# Designing a minibinder against Halomonas PqqD

A tyrosine on a strand of the target lies where a helix and a strand of the starting binder both meet it. The target is coenzyme PQQ synthesis protein D (PqqD) from Halomonas, and the binder has 84 residues.

Target sequence: MSNPLLENTALLVRTPNLIAADLDGELVMMDAQAGCYYGISGVGTRAFELLETPISIDGLVEIITHEYEVGPETCRREMQAFVQALMENGLVRPVSQ

Starting binder: MKKKKKKKKKKYKKKLKKLKKKMKKLLKKLFRLKKKNGNIEIYIDFSPDLNTSLIKAKDKATDKEEKKLIKEIRKVWKELIKLQ

Backbone model:
Amino acid sequence: MSNPLLENTALLVRTPNLIAADLDGELVMMDAQAGCYYGISGVGTRAFELLETPISIDGLVEIITHEYEVGPETCRREMQAFVQALMENGLVRPVSQ
Amino acid sequence: MKKKKKKKKKKYKKKLKKLKKKMKKLLKKLFRLKKKNGNIEIYIDFSPDLNTSLIKAKDKATDKEEKKLIKEIRKVWKELIKLQ
Repeated sequence: MSNPLLENTALLVRTPNLIAADLDGELVMMDAQAGCYYGISGVGTRAFELLETPISIDGLVEIITHEYEVGPETCRREMQAFVQALMENGLVRPVSQ
Repeated sequence: MKKKKKKKKKKYKKKLKKLKKKMKKLLKKLFRLKKKNGNIEIYIDFSPDLNTSLIKAKDKATDKEEKKLIKEIRKVWKELIKLQ
């Protein structure tokens, strides 16, 4: 069976209880419980906003390709890499098992 | 009775909003200082077409101001979770 982290249809959501703020167009955030602080830039800030509610990588690509000048295959590849980094840092988690 | 409950709920909401605002202010101050001190790690793979990065502030505070901000963040966080 496919790994849910690798599937473009698996629903994902940002980890709860993160405090986020806009800093000069960059999204800065903290996991105050863990004492970790992160910054996200570029189109990734929009992706992270969308992850406030359950959405898949396919869902992110659909929205972002309509909002930005980027091809869908390029967007999917880069969004997969970005989302994987978010998951490795505990900022995003799978919704369904 | 109803007036008293509504005033208490309104005061509670106001306190929560104020604490969240303070938290965001402290977060911005800390992140600016971490950047100034070079205390940032780059965790994201390069994303040239989406111009996207993920960076992480280094765990350890390197000066007194960082330590002060982290301490204040923890204090405000404790107040905030009491309201949840």

That tyrosine is the target's Y37. The binder's first helix covers it along with target residues I19, A21, V28 and M30, while its second strand pairs with the target's backbone at Y37, G39 and S41. The loop before this strand reaches the target helix carrying E78 and F82.

All structures and outcomes here are computed predictions, so real binding may differ. Each trial mutates the parent, meaning the best binder so far.

## Trial 1

What follows from P to K at position 48 and I to N at position 55? The loop proline has no stable contact, while the strand isoleucine rests on target G39 and pairs with its backbone.

Prediction: The variant ranks far worse, and cannot be placed reliably on the target. Polar asparagine may be a poor cover for the glycine, though losing proline could also matter.

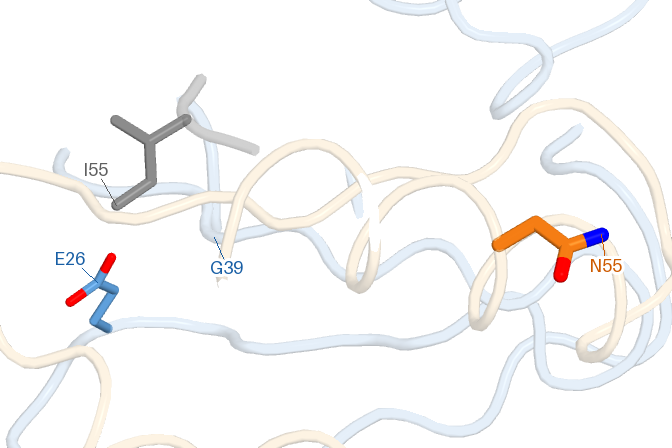
I to N at position 55, overlaid on the parent's pose, with the old side chain gray, the new one orange and target E26 and G39 blue. Dashes in these pictures mark polar contacts in a single prediction; the text counts only contacts that most of the models share.

## Trial 2

How does the binder fare with S to T at position 53 and L to Y at position 80? The serine hydrogen-bonds to target S41, and the leucine, in the second helix, has no lasting target contact.

Prediction: Computed binding goes up, and both mutations are kept. Threonine retains the bonds and tyrosine stays off the target, while binder K20 gains target I19 and binder W77 gains target N17 and Q33. Branched threonine may stabilize the strand, but its effect is not isolated.

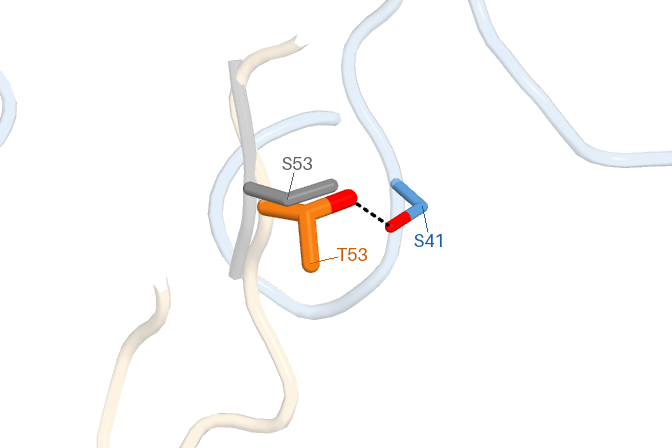
S to T at position 53, beside target S41.

## Trial 3

What about Y to V at position 43 and T to R at position 52? In this parent the tyrosine has no stable partner. The threonine bonds to the backbone of target V43 and G44 and lies against F82.

Prediction: This pair ranks worse. Valine grazes target N89, and arginine trades threonine's contacts for a salt bridge with target E78. That bridge probably cannot replace a small hydroxyl group fitted against the backbone.

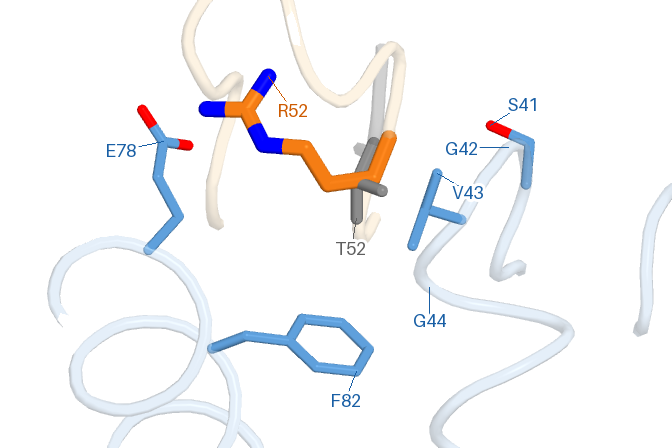
T to R at position 52, with target V43, G44, E78 and F82.

## Trial 4

What happens with K to Q at position 24 and K to T at position 58? The first lysine lies against target A20 and A21, and the second, on the pairing strand, holds no contact.

Prediction: The design ranks better and becomes the parent. Glutamine hydrogen-bonds to the backbone of target A20. Threonine only brushes the target, but neighboring binder D59 now bonds to target G35 and Y37. Either the new helix bond or the longer strand pairing could explain the gain.

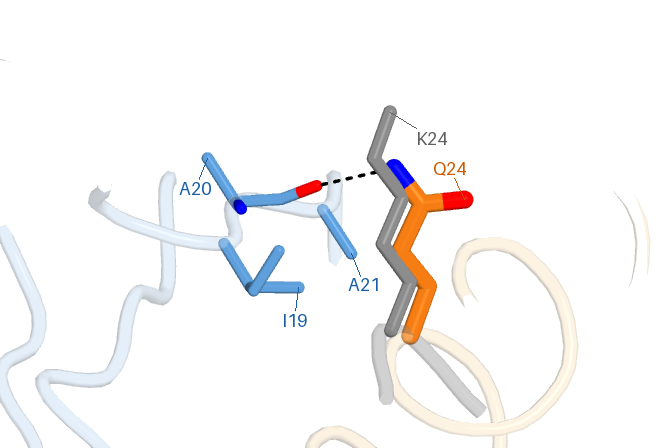
K to Q at position 24, near target I19, A20 and A21.

## Trial 5

Where do I to G at position 42 and K to I at position 56 lead? The old isoleucine skims target N89, and the lysine rests on target C36 and Y38.

Prediction: Computed binding goes up, so both mutations carry forward. Glycine makes no stable contact, and the new isoleucine sits on target Y38. In the loop, binder D49 gains hydrogen bonds to target T74 and E78. A nonpolar, strand-favoring residue plausibly suits the tyrosine ring, although glycine may contribute.

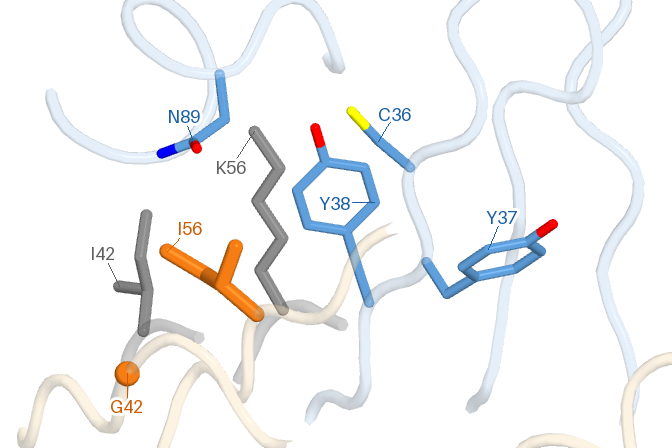
K to I at position 56 and I to G at position 42, with target C36, Y38 and N89.

## Trial 6

What comes of K to Y at position 34 and R to M at position 74? The lysine lies along target Y37, while the arginine has no regular target partner.

Prediction: Computed binding goes down sharply. Tyrosine still meets target Y37 and methionine reaches target A32, but binder M23 leaves target M30 and binder D49 loses its bond to target T74. The new side chains may shift the binder, though the contacts hardly explain so large a fall.

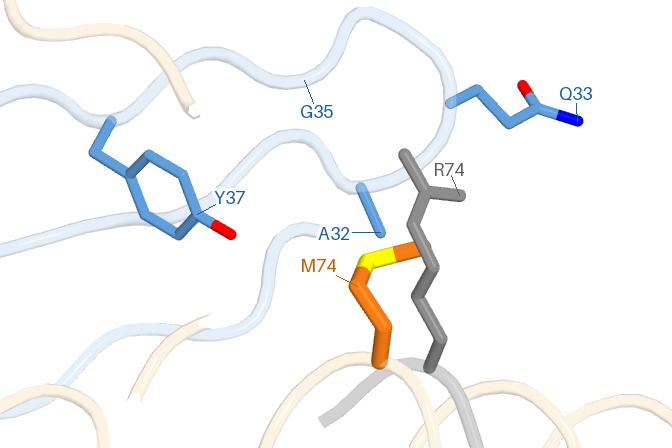
R to M at position 74, near target A32, Q33 and Y37.

## Trial 7

How do K to E at position 35 and T to S at position 58 compare with the parent? The lysine forms a salt bridge with target E26, and the threonine lightly touches target G35 through Y37.

Prediction: They rank far worse. Serine keeps the same light contacts, whereas glutamate puts a negative charge beside target E26. Turning attraction into repulsion is the likelier cause.

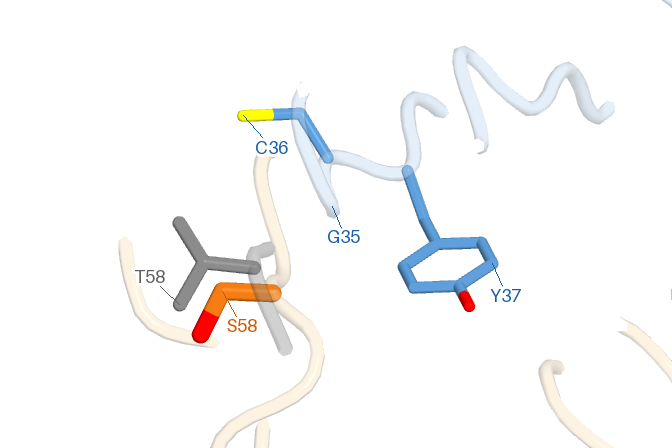
T to S at position 58, beside target G35, C36 and Y37.

## Trial 8

What is the effect of F to Y at position 31 and L to P at position 50? The phenylalanine nestles among target L23, V28 and Y37 through G39. The leucine pairs with the backbone of target V43 and contacts E78, M79 and F82.

Prediction: Computed binding goes down. Tyrosine bonds to target E26 but leaves L23, Y37 and Y38, and proline holds no contact. Proline lacks a backbone NH, which may help explain the lost loop pairing.

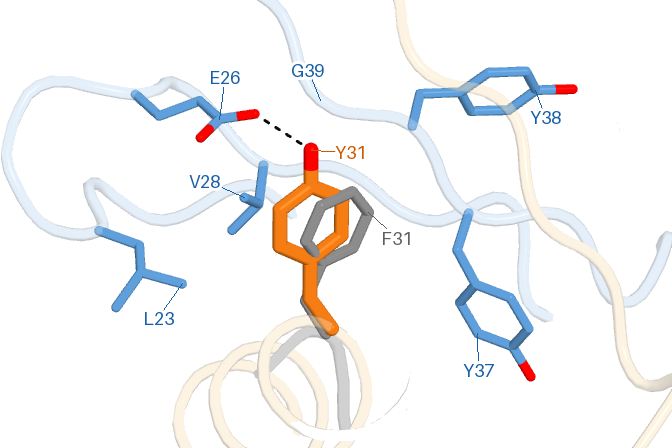
F to Y at position 31, among target L23, E26, V28 and Y37.

## Trial 9

What if the mutations are F to Q at position 31 and A to L at position 57? The phenylalanine covers the patch around target V28 and Y37, and the alanine pairs with the backbone of that same tyrosine.

Prediction: The result ranks far worse, with no dependable bound arrangement. Glutamine probably covers the nonpolar patch poorly, and leucine may be an awkward fit nearby.

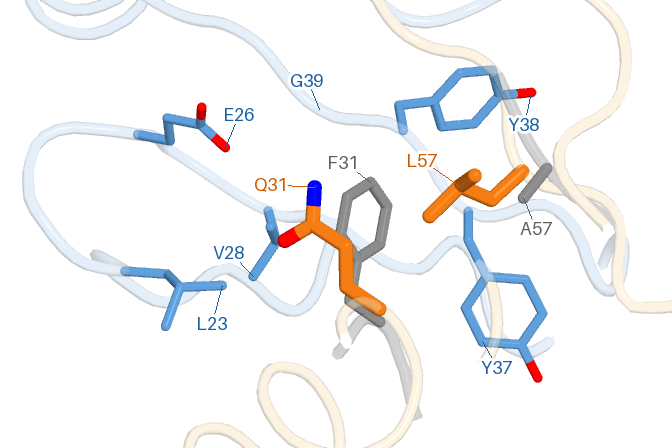
F to Q at position 31 and A to L at position 57, with target V28, Y37 and G39.

## Trial 10

How does P to K at position 48 fare alongside Q to L at position 84? The proline just reaches target E78, and the terminal glutamine grazes target N17.

Prediction: It ranks worse than the parent. Lysine stays at the fringe of target E78, leucine has no stable contact, and binder I55 stops resting on target G39. These peripheral contacts explain little, though proline may help shape the loop.

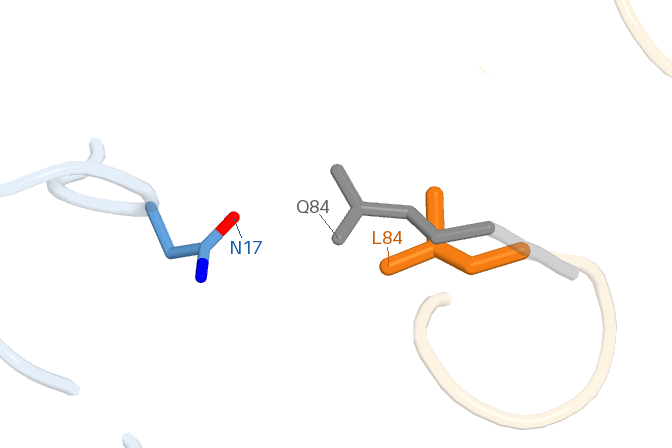
Q to L at position 84, near target N17.

## Trial 11

What do D to K at position 49 and L to D at position 50 do? The aspartate touches target V70 and bonds to T74 and E78, despite sharing the latter's charge. The leucine sits among target V43, M79 and F82.

Prediction: Computed binding goes down. Neither new residue holds the target, and binder F46 leaves target A81, F82 and A85. A charged side chain is probably unwelcome in leucine's largely nonpolar seat.

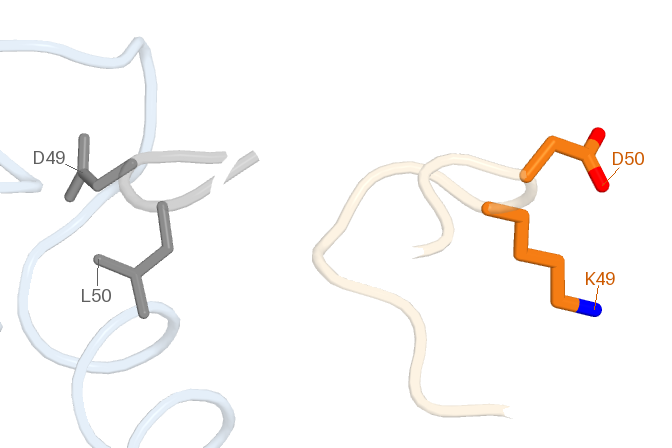
D to K at position 49 and L to D at position 50, with the parent overlaid on the new pose.

## Trial 12

What about L to R at position 50 and A to S at position 57? The leucine reaches target M79 and F82 and pairs with V43, while the alanine pairs with target Y37.

Prediction: The variant ranks worse. Both backbone pairings survive, and arginine forms a salt bridge with target E78. However, it gives up M79 and F82, and binder D49 loses its hydrogen bonds, suggesting that nonpolar fit matters more here than charge pairing.

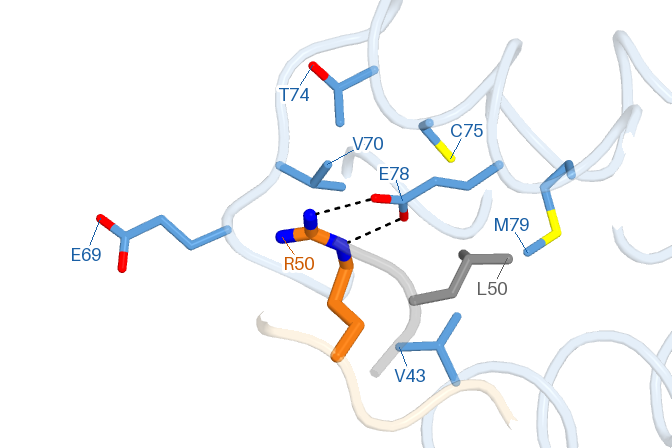
L to R at position 50, with target V43, V70, E78 and M79.

## Trial 13

Which way do M to L at position 23 and F to G at position 46 move the design? The methionine covers target I19 and M30, and the phenylalanine covers target A81, F82 and A85.

Prediction: Computed binding goes down. Leucine keeps methionine's partners, but glycine merely brushes target E78. Removing the ring from the target helix seems the main cost, even though binder I44 picks up target A85.

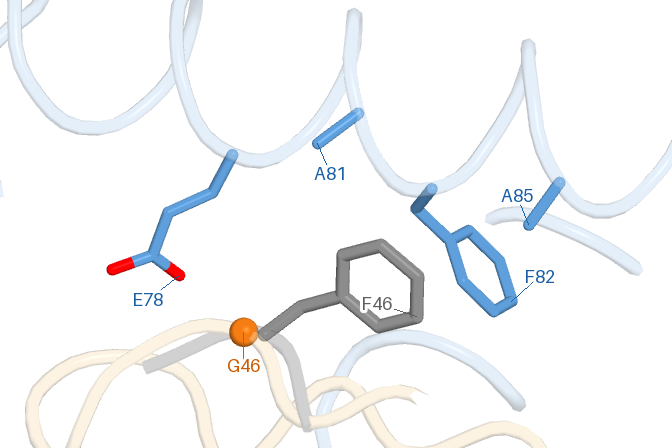
F to G at position 46, facing target E78, A81, F82 and A85.

## Trial 14

What results from N to H at position 51 and A to F at position 57? The asparagine skims target S41 through V43, and the alanine meets target Y37 through its backbone.

Prediction: This combination ranks worse. Histidine remains peripheral, and phenylalanine adds side-chain contact with target Y37. Yet binder I55 loses its packing against target G39, so the added bulk may disturb how the strand sits.

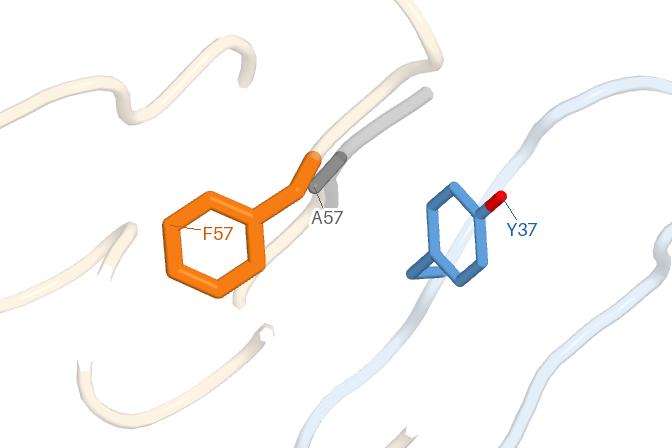
A to F at position 57, beside target Y37.

## Trial 15

How does the binder respond to F to M at position 31 and T to P at position 52? The phenylalanine spans target L23, V28 and Y37 through G39, and the threonine bonds to the backbone of target S41, V43 and G44.

Prediction: Its computed binding goes down. Methionine retains only target V28 and Y37, and proline touches only target F82. Reduced coverage and the missing hydroxyl group could each be responsible.

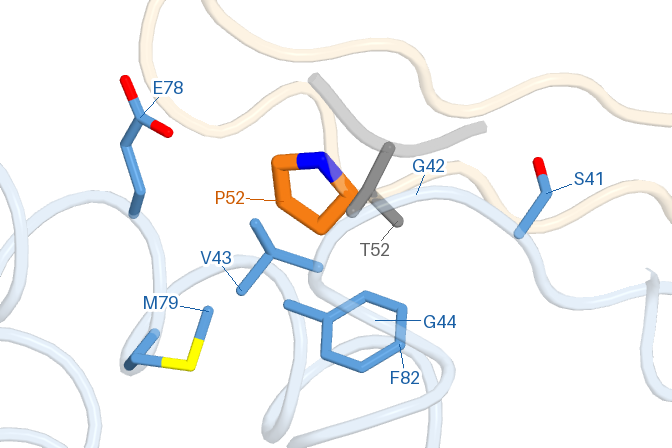
T to P at position 52, with target S41, V43, G44 and F82.

## Trial 16

What follows F to W at position 46 and I to F at position 55? The original phenylalanine lies on target A81, F82 and A85, and the isoleucine on target G39.

Prediction: The design ranks far worse. Tryptophan finds no lasting contact. The new phenylalanine keeps the backbone pairing and reaches target E26, but binder F31 loses target L23 and G39. Both replacements may be too bulky for their places.

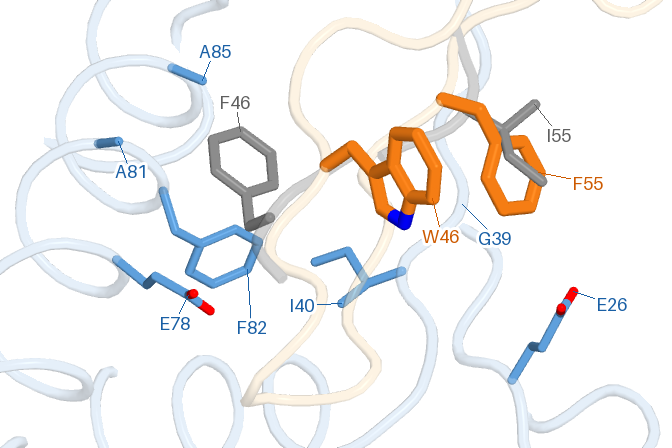
I to F at position 55 and F to W at position 46, with target E26, G39, F82 and A85.

## Trial 17

What happens when D to G at position 49 accompanies T to P at position 52? The aspartate bonds to target T74 and E78, and the threonine to the target backbone around V43.

Prediction: Computed binding goes down. Glycine loses contact, proline settles against target V43, M79 and F82, and binder L50 moves toward target Y68 and C75, giving up its backbone pairing. The new packing apparently does not repay the lost hydrogen bonds.

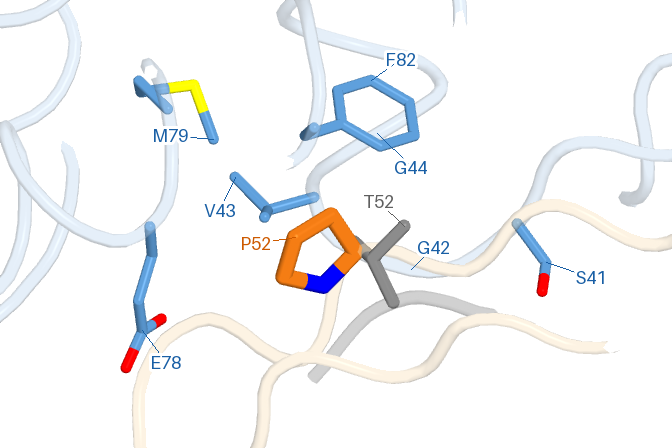
T to P at position 52, among target V43, M79 and F82.

## Trial 18

How do L to M at position 50 and D to F at position 59 fare? The leucine rests among target V43, M79 and F82, and the aspartate hydrogen-bonds to target G35 and Y37.

Prediction: The pair ranks far worse, and no trustworthy complex emerges. The mutations flank the pairing strand and may loosen both ends, but their effects cannot be separated.

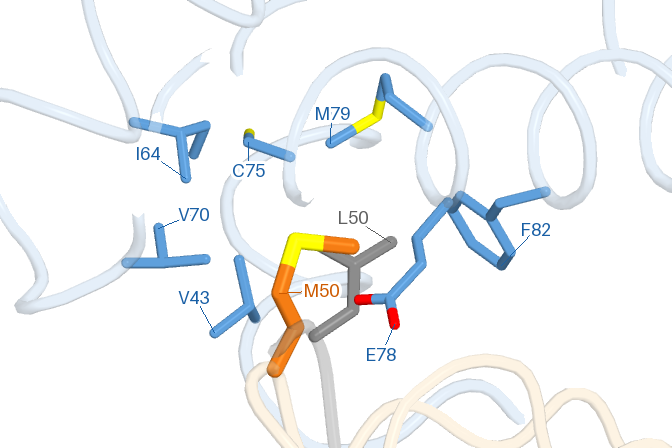
L to M at position 50, with target V43, E78, M79 and F82.

## The resulting design

The best design comes from trial 5 and includes the mutations of trials 2 and 4. It ranks far better than the start, with a confidently predicted interface.

Final binder: MKKKKKKKKKKYKKKLKKLKKKMQKLLKKLFRLKKKNGNIEGYIDFSPDLNTTLIIATDKATDKEEKKLIKEIRKVWKEYIKLQ

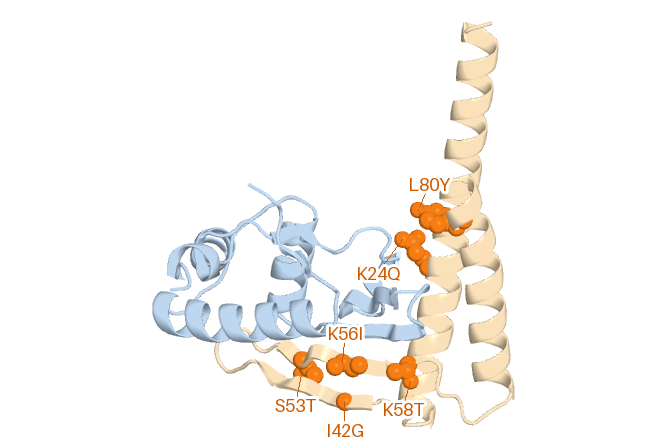
The final complex, with the target pale blue, the binder pale orange and side chains that differ from the start as orange spheres.

## What this target wants from a binder

Because mutations came in pairs, preferences at single positions are inferences. The predictions favor a binder strand paired along the target's backbone from G35 to V43. On the binder, they favor threonines at 52 and 53 for hydrogen bonding, isoleucines at 55 and 56 for nonpolar cover, and a small alanine at 57. Aspartates at 49 and 59 and leucine at 50 appear to secure the ends.

Around that strand, the predictions favor phenylalanine at binder position 31 over target V28 and Y37, and another at 46 against the target helix. They also favor glutamine at 24 for the backbone of target A20, and a positive charge at 35 facing target E26.

They argue against acid at binder position 35, charge or proline at 50 and 52, extra bulk at 55 and 57, and replacing either phenylalanine. New salt bridges to target E78 do not raise computed binding when existing packing and hydrogen bonds are lost in exchange.